The target was a bacterial protein containing a DUF2188 domain, and the binder was an 85-residue minibinder. The site ran from a target strand, through a short loop, onto a helix.

Target sequence: MGKNVHIVSRPNGWAVKTAGAERAATIVPTQAAAAAIGRQMAINRGSELLIHGRNGQIREKNSYGNDPESSKG

Starting binder: SRERMRLLRPMFRRLIERYGLERATHLFLGIVGLAVVHGGRLSERSLRIAREVLSEEQIEMFRRFAKEEPPALINAAINIVEEYQ

No assay was involved here: all structures and binding outcomes came from computational prediction.

On the target, the strand contributed A25, T26, I27 and V28, the loop P29 and T30, and the helical stretch A32, A33, A36, I37, Q40, M41, N44 and R45. The binder met them with its second helix (H26, L29, L34, V37) and its fifth (I74, N75, I78). Each variant carried one replacement and was compared with the template, meaning the best design up to that point.

The consequence of L to N at position 34 was weaker predicted binding. The leucine, on the binder's second helix, had packed against the target's P29 and A33, whereas asparagine only grazed A33. A polar amide was probably a poor partner for a proline ring and a methyl group.

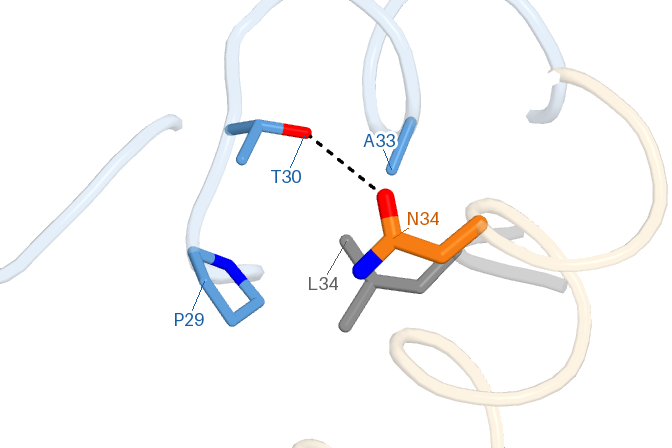
L to N at position 34 near the target's P29, T30 and A33, with the old side chain gray, the new one orange and target residues blue. Dashes in these pictures mark polar contacts in a single prediction; some don't hold up in repeat predictions, and the text doesn't count them.

Introduced into the template, L to R at position 29 produced no net change in predicted binding. Leucine, also on the second helix, had rested on the target's T26. Arginine kept that packing, hydrogen-bonded to T26 and reached the target's I37, while the binder's H26 gained a hydrogen bond to the backbone of target I27. The added contacts may have been offset by the cost of confining a flexible, charged side chain. Leucine stayed.

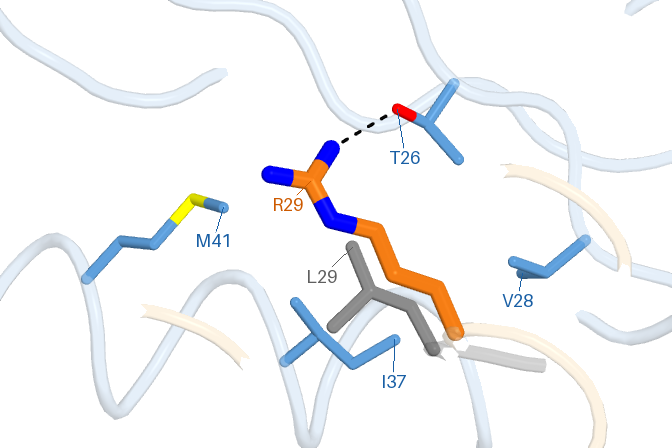
L to R at position 29, with the target's T26, V28, I37 and M41.

With H to K at position 26, the computed affinity stayed about where it was. Histidine had lain against T26 and I27 of the target strand, and lysine touched only T26. The packing on I27 apparently counted for little in this template, which kept its histidine.

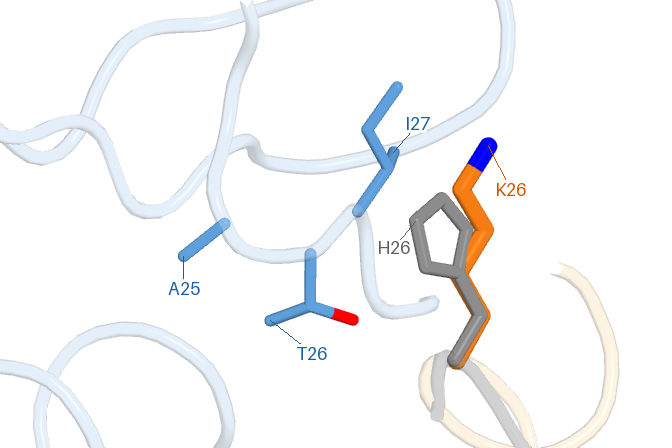
H to K at position 26, with the target's A25, T26 and I27.

Following G to N at position 33, the target was predicted to be bound far worse than by the template. The binder's glycine had sat just within reach of the target's A33 and I37, and with asparagine the model could not place the binder reliably. The gap there was probably too tight and too nonpolar for an amide.

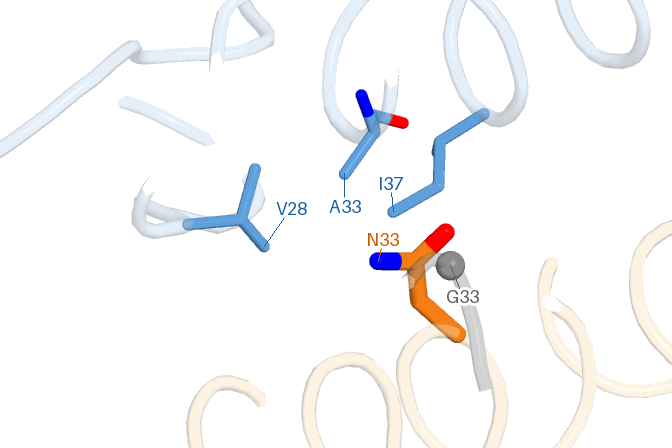
G to N at position 33, with the target's V28, A33 and I37.

Changing L to E at position 29 greatly weakened predicted binding. Leucine's packing on the target's T26 gave way to a complex with no dependable pose. Since arginine had been tolerated, charge alone was not the explanation. Glutamate is shorter and may have held its carboxylate against nonpolar surface, where shedding water is costly.

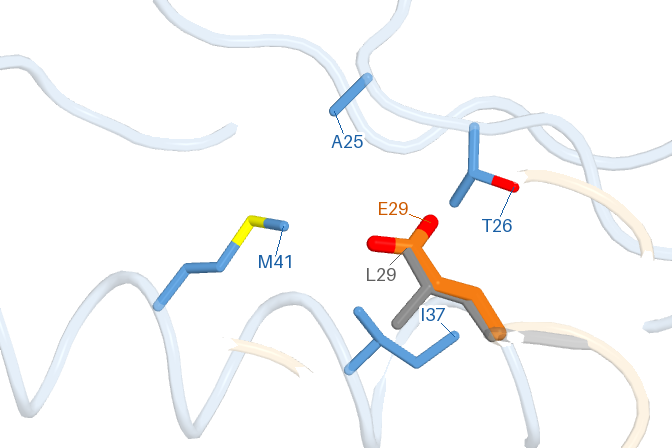
L to E at position 29, laid onto the earlier design's pose, with the target's A25, T26, I37 and M41.

In the template, V to I at position 37 brought no net change in modelled binding. The binder's valine had packed on A32 of the target helix, and isoleucine touched both A32 and A33. There seemed to be room for an extra carbon but little reward for it, so valine remained.

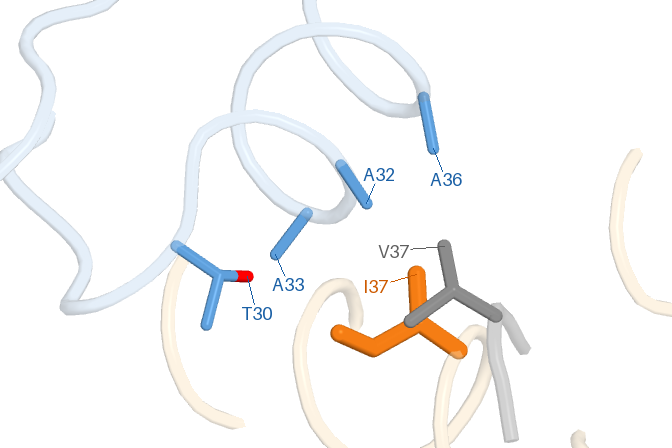
V to I at position 37, with the target's T30, A32, A33 and A36.

With L to K at position 34, the predicted affinity fell sharply. Where leucine had covered the target's P29 and A33, lysine left the binder without a well-defined placement. Together with the asparagine result, this suggested that the patch needed a hydrophobic cover.

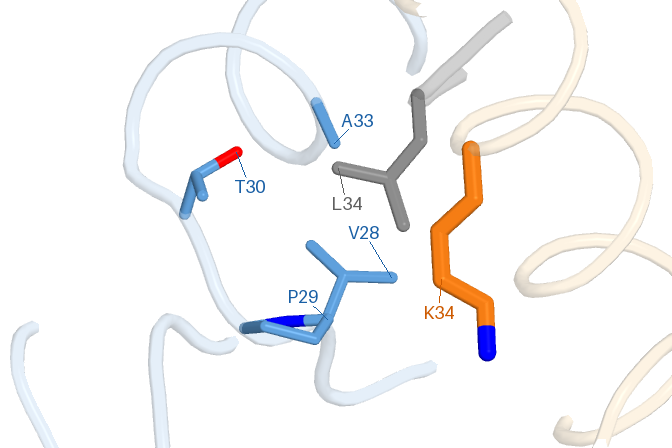
L to K at position 34, with the target's V28, P29, T30 and A33.

After N to H at position 75, the target was expected to be bound less well. Asparagine, on the binder's fifth helix, had hydrogen-bonded to the target's N44. Histidine did so too, and the binder's H26 gained a hydrogen bond to the backbone of target A24, so the contacts did not explain the loss.

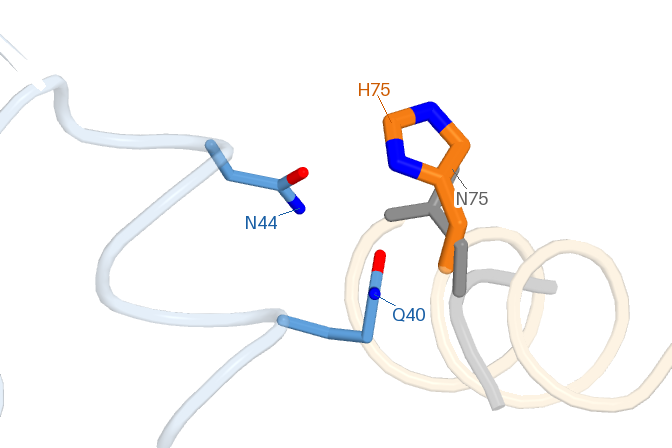
N to H at position 75, with the target's Q40 and N44.

The result of I to E at position 78 was much weaker predicted binding. Isoleucine, further along the fifth helix, had packed against the target's Q40 and M41, and the glutamate variant had no convincing pose. A carboxylate presumably could not replace nonpolar packing on methionine and the glutamine stem, even with the target's R45 nearby.

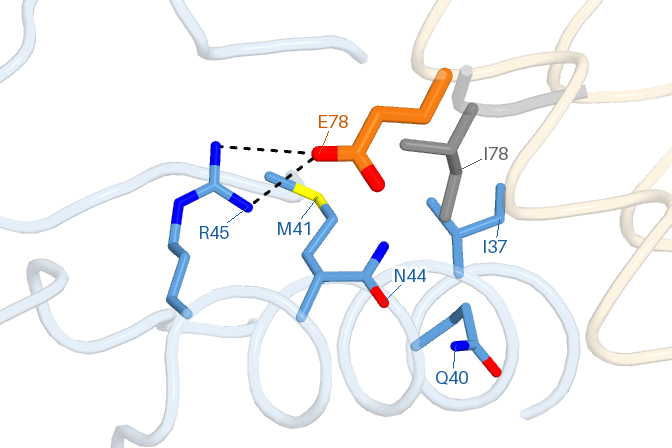
I to E at position 78, with the target's I37, Q40, M41, N44 and R45.

Placed in the template, I to R at position 74 produced a large loss in computed binding. Isoleucine had sat on the target's A36 and Q40. Arginine lay on A36 and I37 instead, and the neighbouring binder residue N75 lost its hydrogen bond to target N44. The longer, charged side chain may have disturbed how the fifth helix sat on the target.

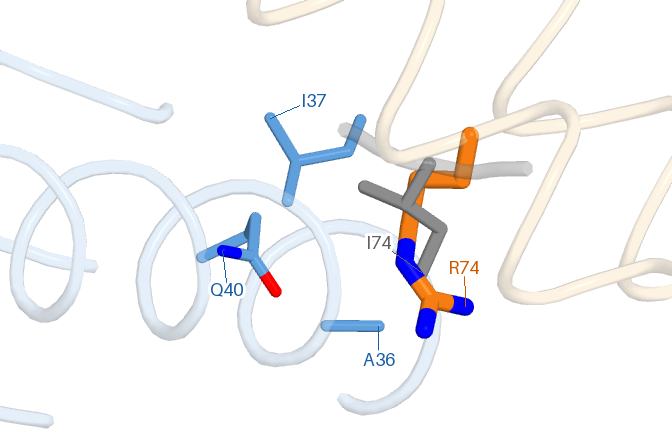
I to R at position 74, with the target's A36, I37 and Q40.

With I to S at position 78, the modelled affinity dropped steeply. Isoleucine's contacts with the target's Q40 and M41 gave way to an uncertain pose. Serine is small and neutral, so the feature it shared with glutamate was probably the telling one: neither offered a sizeable hydrophobic surface.

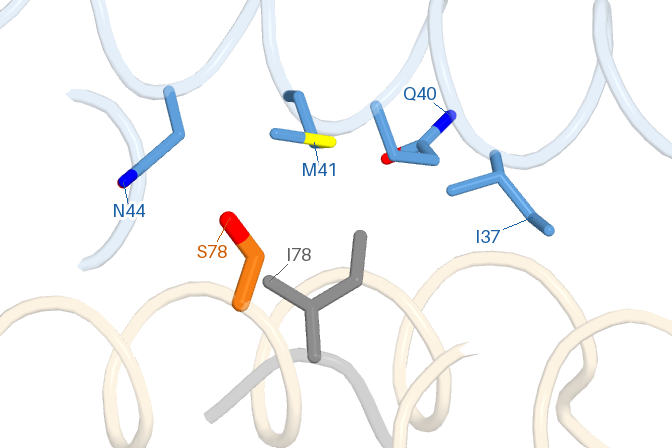
I to S at position 78, with the target's I37, Q40, M41 and N44.

Following I to F at position 74, the target was predicted to be held far more weakly. Isoleucine had fitted against the target's A36 and Q40, but phenylalanine yielded no trustworthy arrangement. Hydrophobicity was evidently not enough. Both phenylalanine and arginine are larger than isoleucine, which pointed to limited space.

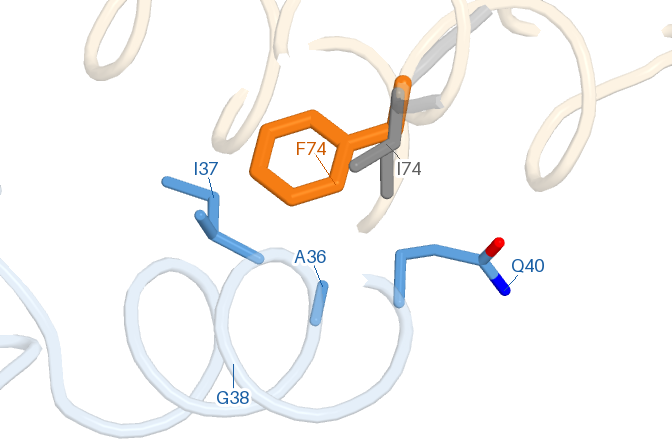
I to F at position 74, laid onto the earlier design's pose, with the target's A36, I37, G38 and Q40.

The consequence of P to S at position 71 was stronger predicted binding. Proline and serine, on the binder's fifth helix, each only brushed the target's Q40, so the contacts gave no explanation. Proline restricts the backbone, and removing it may have let the helix settle differently. This variant became the template.

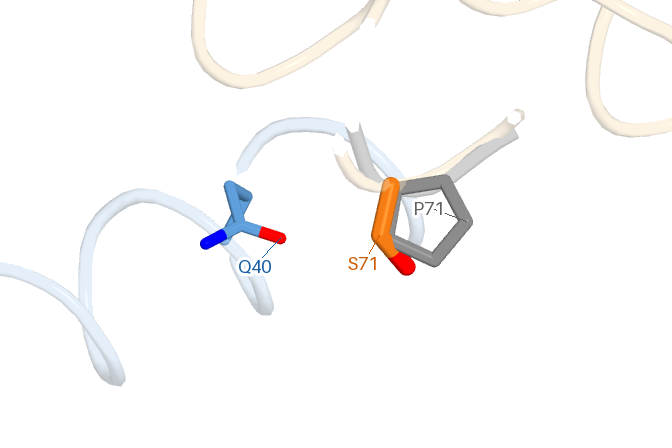
P to S at position 71, with the target's Q40.

Introduced into that template, G to A at position 33 produced a gain in predicted binding. Glycine had scarcely reached the target's A33 and I37, whereas the binder's new alanine packed on both. A methyl group seemed to fill the small nonpolar gap that had not accepted asparagine, and alanine also favors a helix more than glycine does. It was carried forward along with S71.

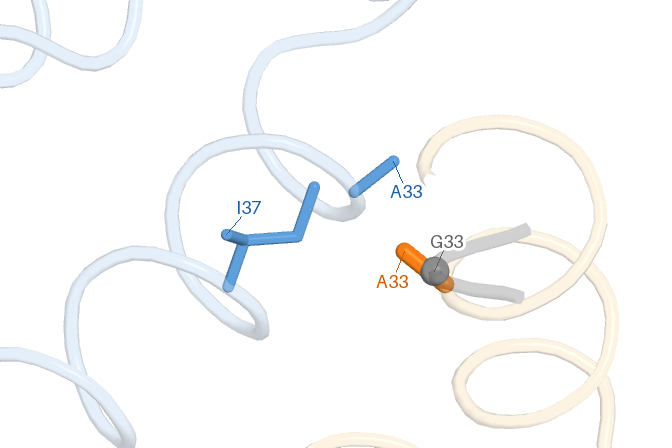
G to A at position 33, with the target's A33 and I37.

With H to F at position 26, the computed affinity fell. In this template, histidine packed on the target's T26 and hydrogen-bonded both to that residue and to the backbone of I27. Phenylalanine lay against the target's I27, V28 and P29 instead. Its ring cannot make those hydrogen bonds, and the new packing apparently did not compensate. Lysine, tolerated earlier, had been compared with a template in which histidine only packed.

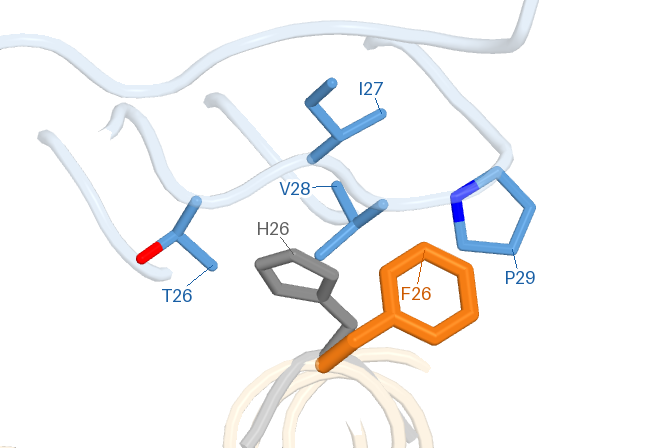
H to F at position 26, with the target's T26, I27, V28 and P29.

Following L to Y at position 29, the target was predicted to be bound better than by the template. Leucine had touched only the target's T26, while tyrosine spanned T26 on the strand and I37 on the helix. The binder's I78 lost a contact it had by then made with that same I37. Arginine had reached equally far without a gain, so the benefit probably came from bridging with a rigid, uncharged ring. Y29 joined the template.

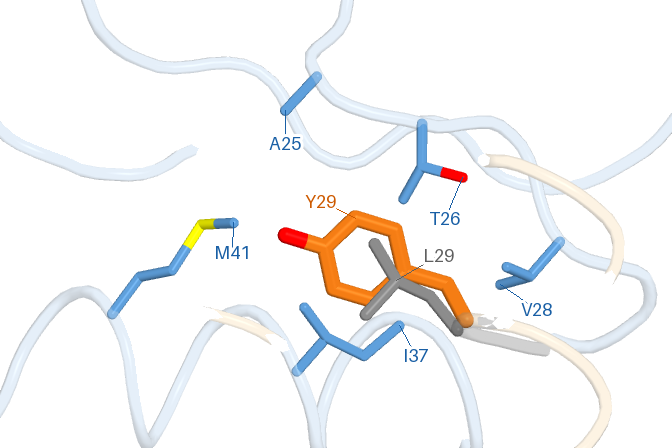
L to Y at position 29, with the target's A25, T26, V28, I37 and M41.

Replacing L with R at position 34 weakened predicted binding severely. Leucine had packed on the target's P29 and A33, but arginine kept only P29, and the binder's H26 lost its hydrogen bond to target T26. As with asparagine and lysine, a polar end group seemed ill suited to this patch.

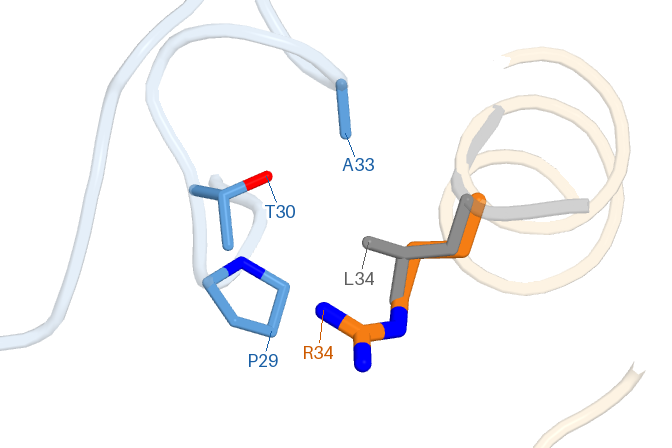
L to R at position 34, with the target's P29, T30 and A33.

In the template, H to Y at position 26 produced a loss in modelled binding. Tyrosine packed on the target's T26 and I27 but reproduced neither histidine's hydrogen bond to T26 nor the one to the I27 backbone. Its hydroxyl, at the far end of a larger ring, was probably badly placed to stand in for the histidine nitrogens.

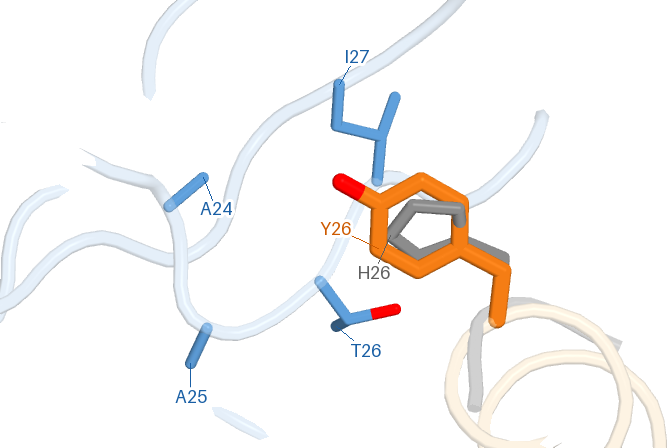
H to Y at position 26, with the target's A24, A25, T26 and I27.

With V to A at position 37, the predicted affinity fell a long way. Valine had rested on the target's A32, whereas alanine made no lasting contact, and the binder's H26 lost its hydrogen bond to the backbone of target I27. Given that isoleucine had been tolerated, the position seemed to need at least valine's reach, perhaps to steady the whole second helix.

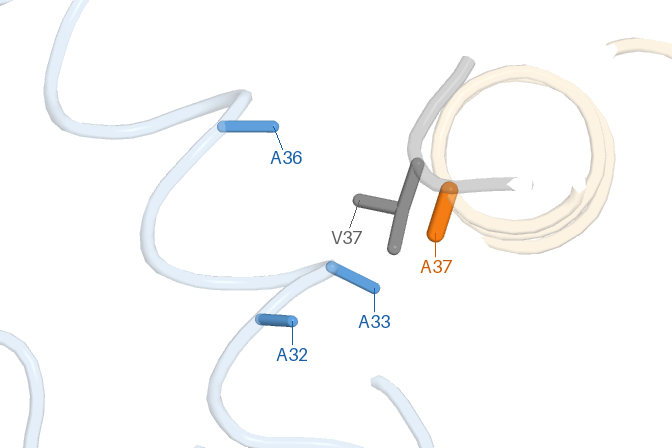
V to A at position 37, with the target's A32, A33 and A36.

The best design overall combined P to S at position 71, G to A at position 33 and L to Y at position 29. It was predicted to bind far better than the starting binder, and its interface was modelled with confidence.

Final binder: SRERMRLLRPMFRRLIERYGLERATHLFYGIVALAVVHGGRLSERSLRIAREVLSEEQIEMFRRFAKEEPSALINAAINIVEEYQ

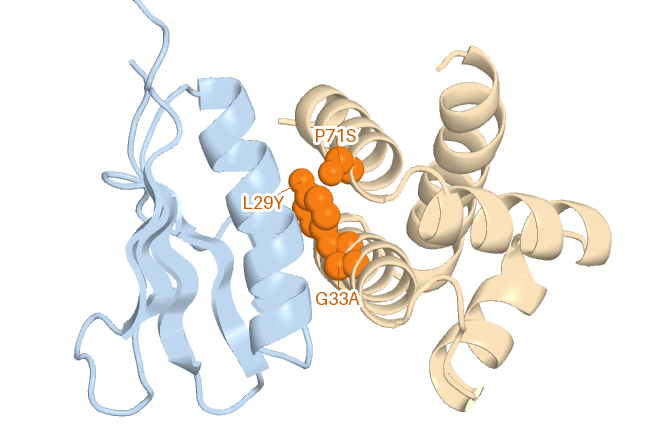
The whole final complex, with the target pale blue, the binder pale orange and the side chains that differ from the start as orange spheres.

Overall, the predictions favored closely fitted hydrophobic packing with hydrogen bonds at either end. On the binder's second helix, that meant tyrosine at 29 to bridge the target's T26 and I37, alanine at 33 against target A33 and I37, leucine at 34 over target P29 and A33, and valine or isoleucine at 37 on target A32. Histidine at 26 supplied the hydrogen bonds to the target strand. On the fifth helix, they favored isoleucine at 74 and 78 against the target's A36, Q40 and M41, asparagine at 75 to pair with target N44, and serine over proline at 71.

The things to avoid, by the same predictions, were polar or charged side chains at binder positions 34 and 78, glutamate at 29, an amide at 33, extra bulk at 74, a shorter side chain at 37, phenylalanine or tyrosine at 26, and histidine at 75. Extra contacts did not by themselves improve predicted binding, and the side chain's size and polarity had to suit the surface it covered.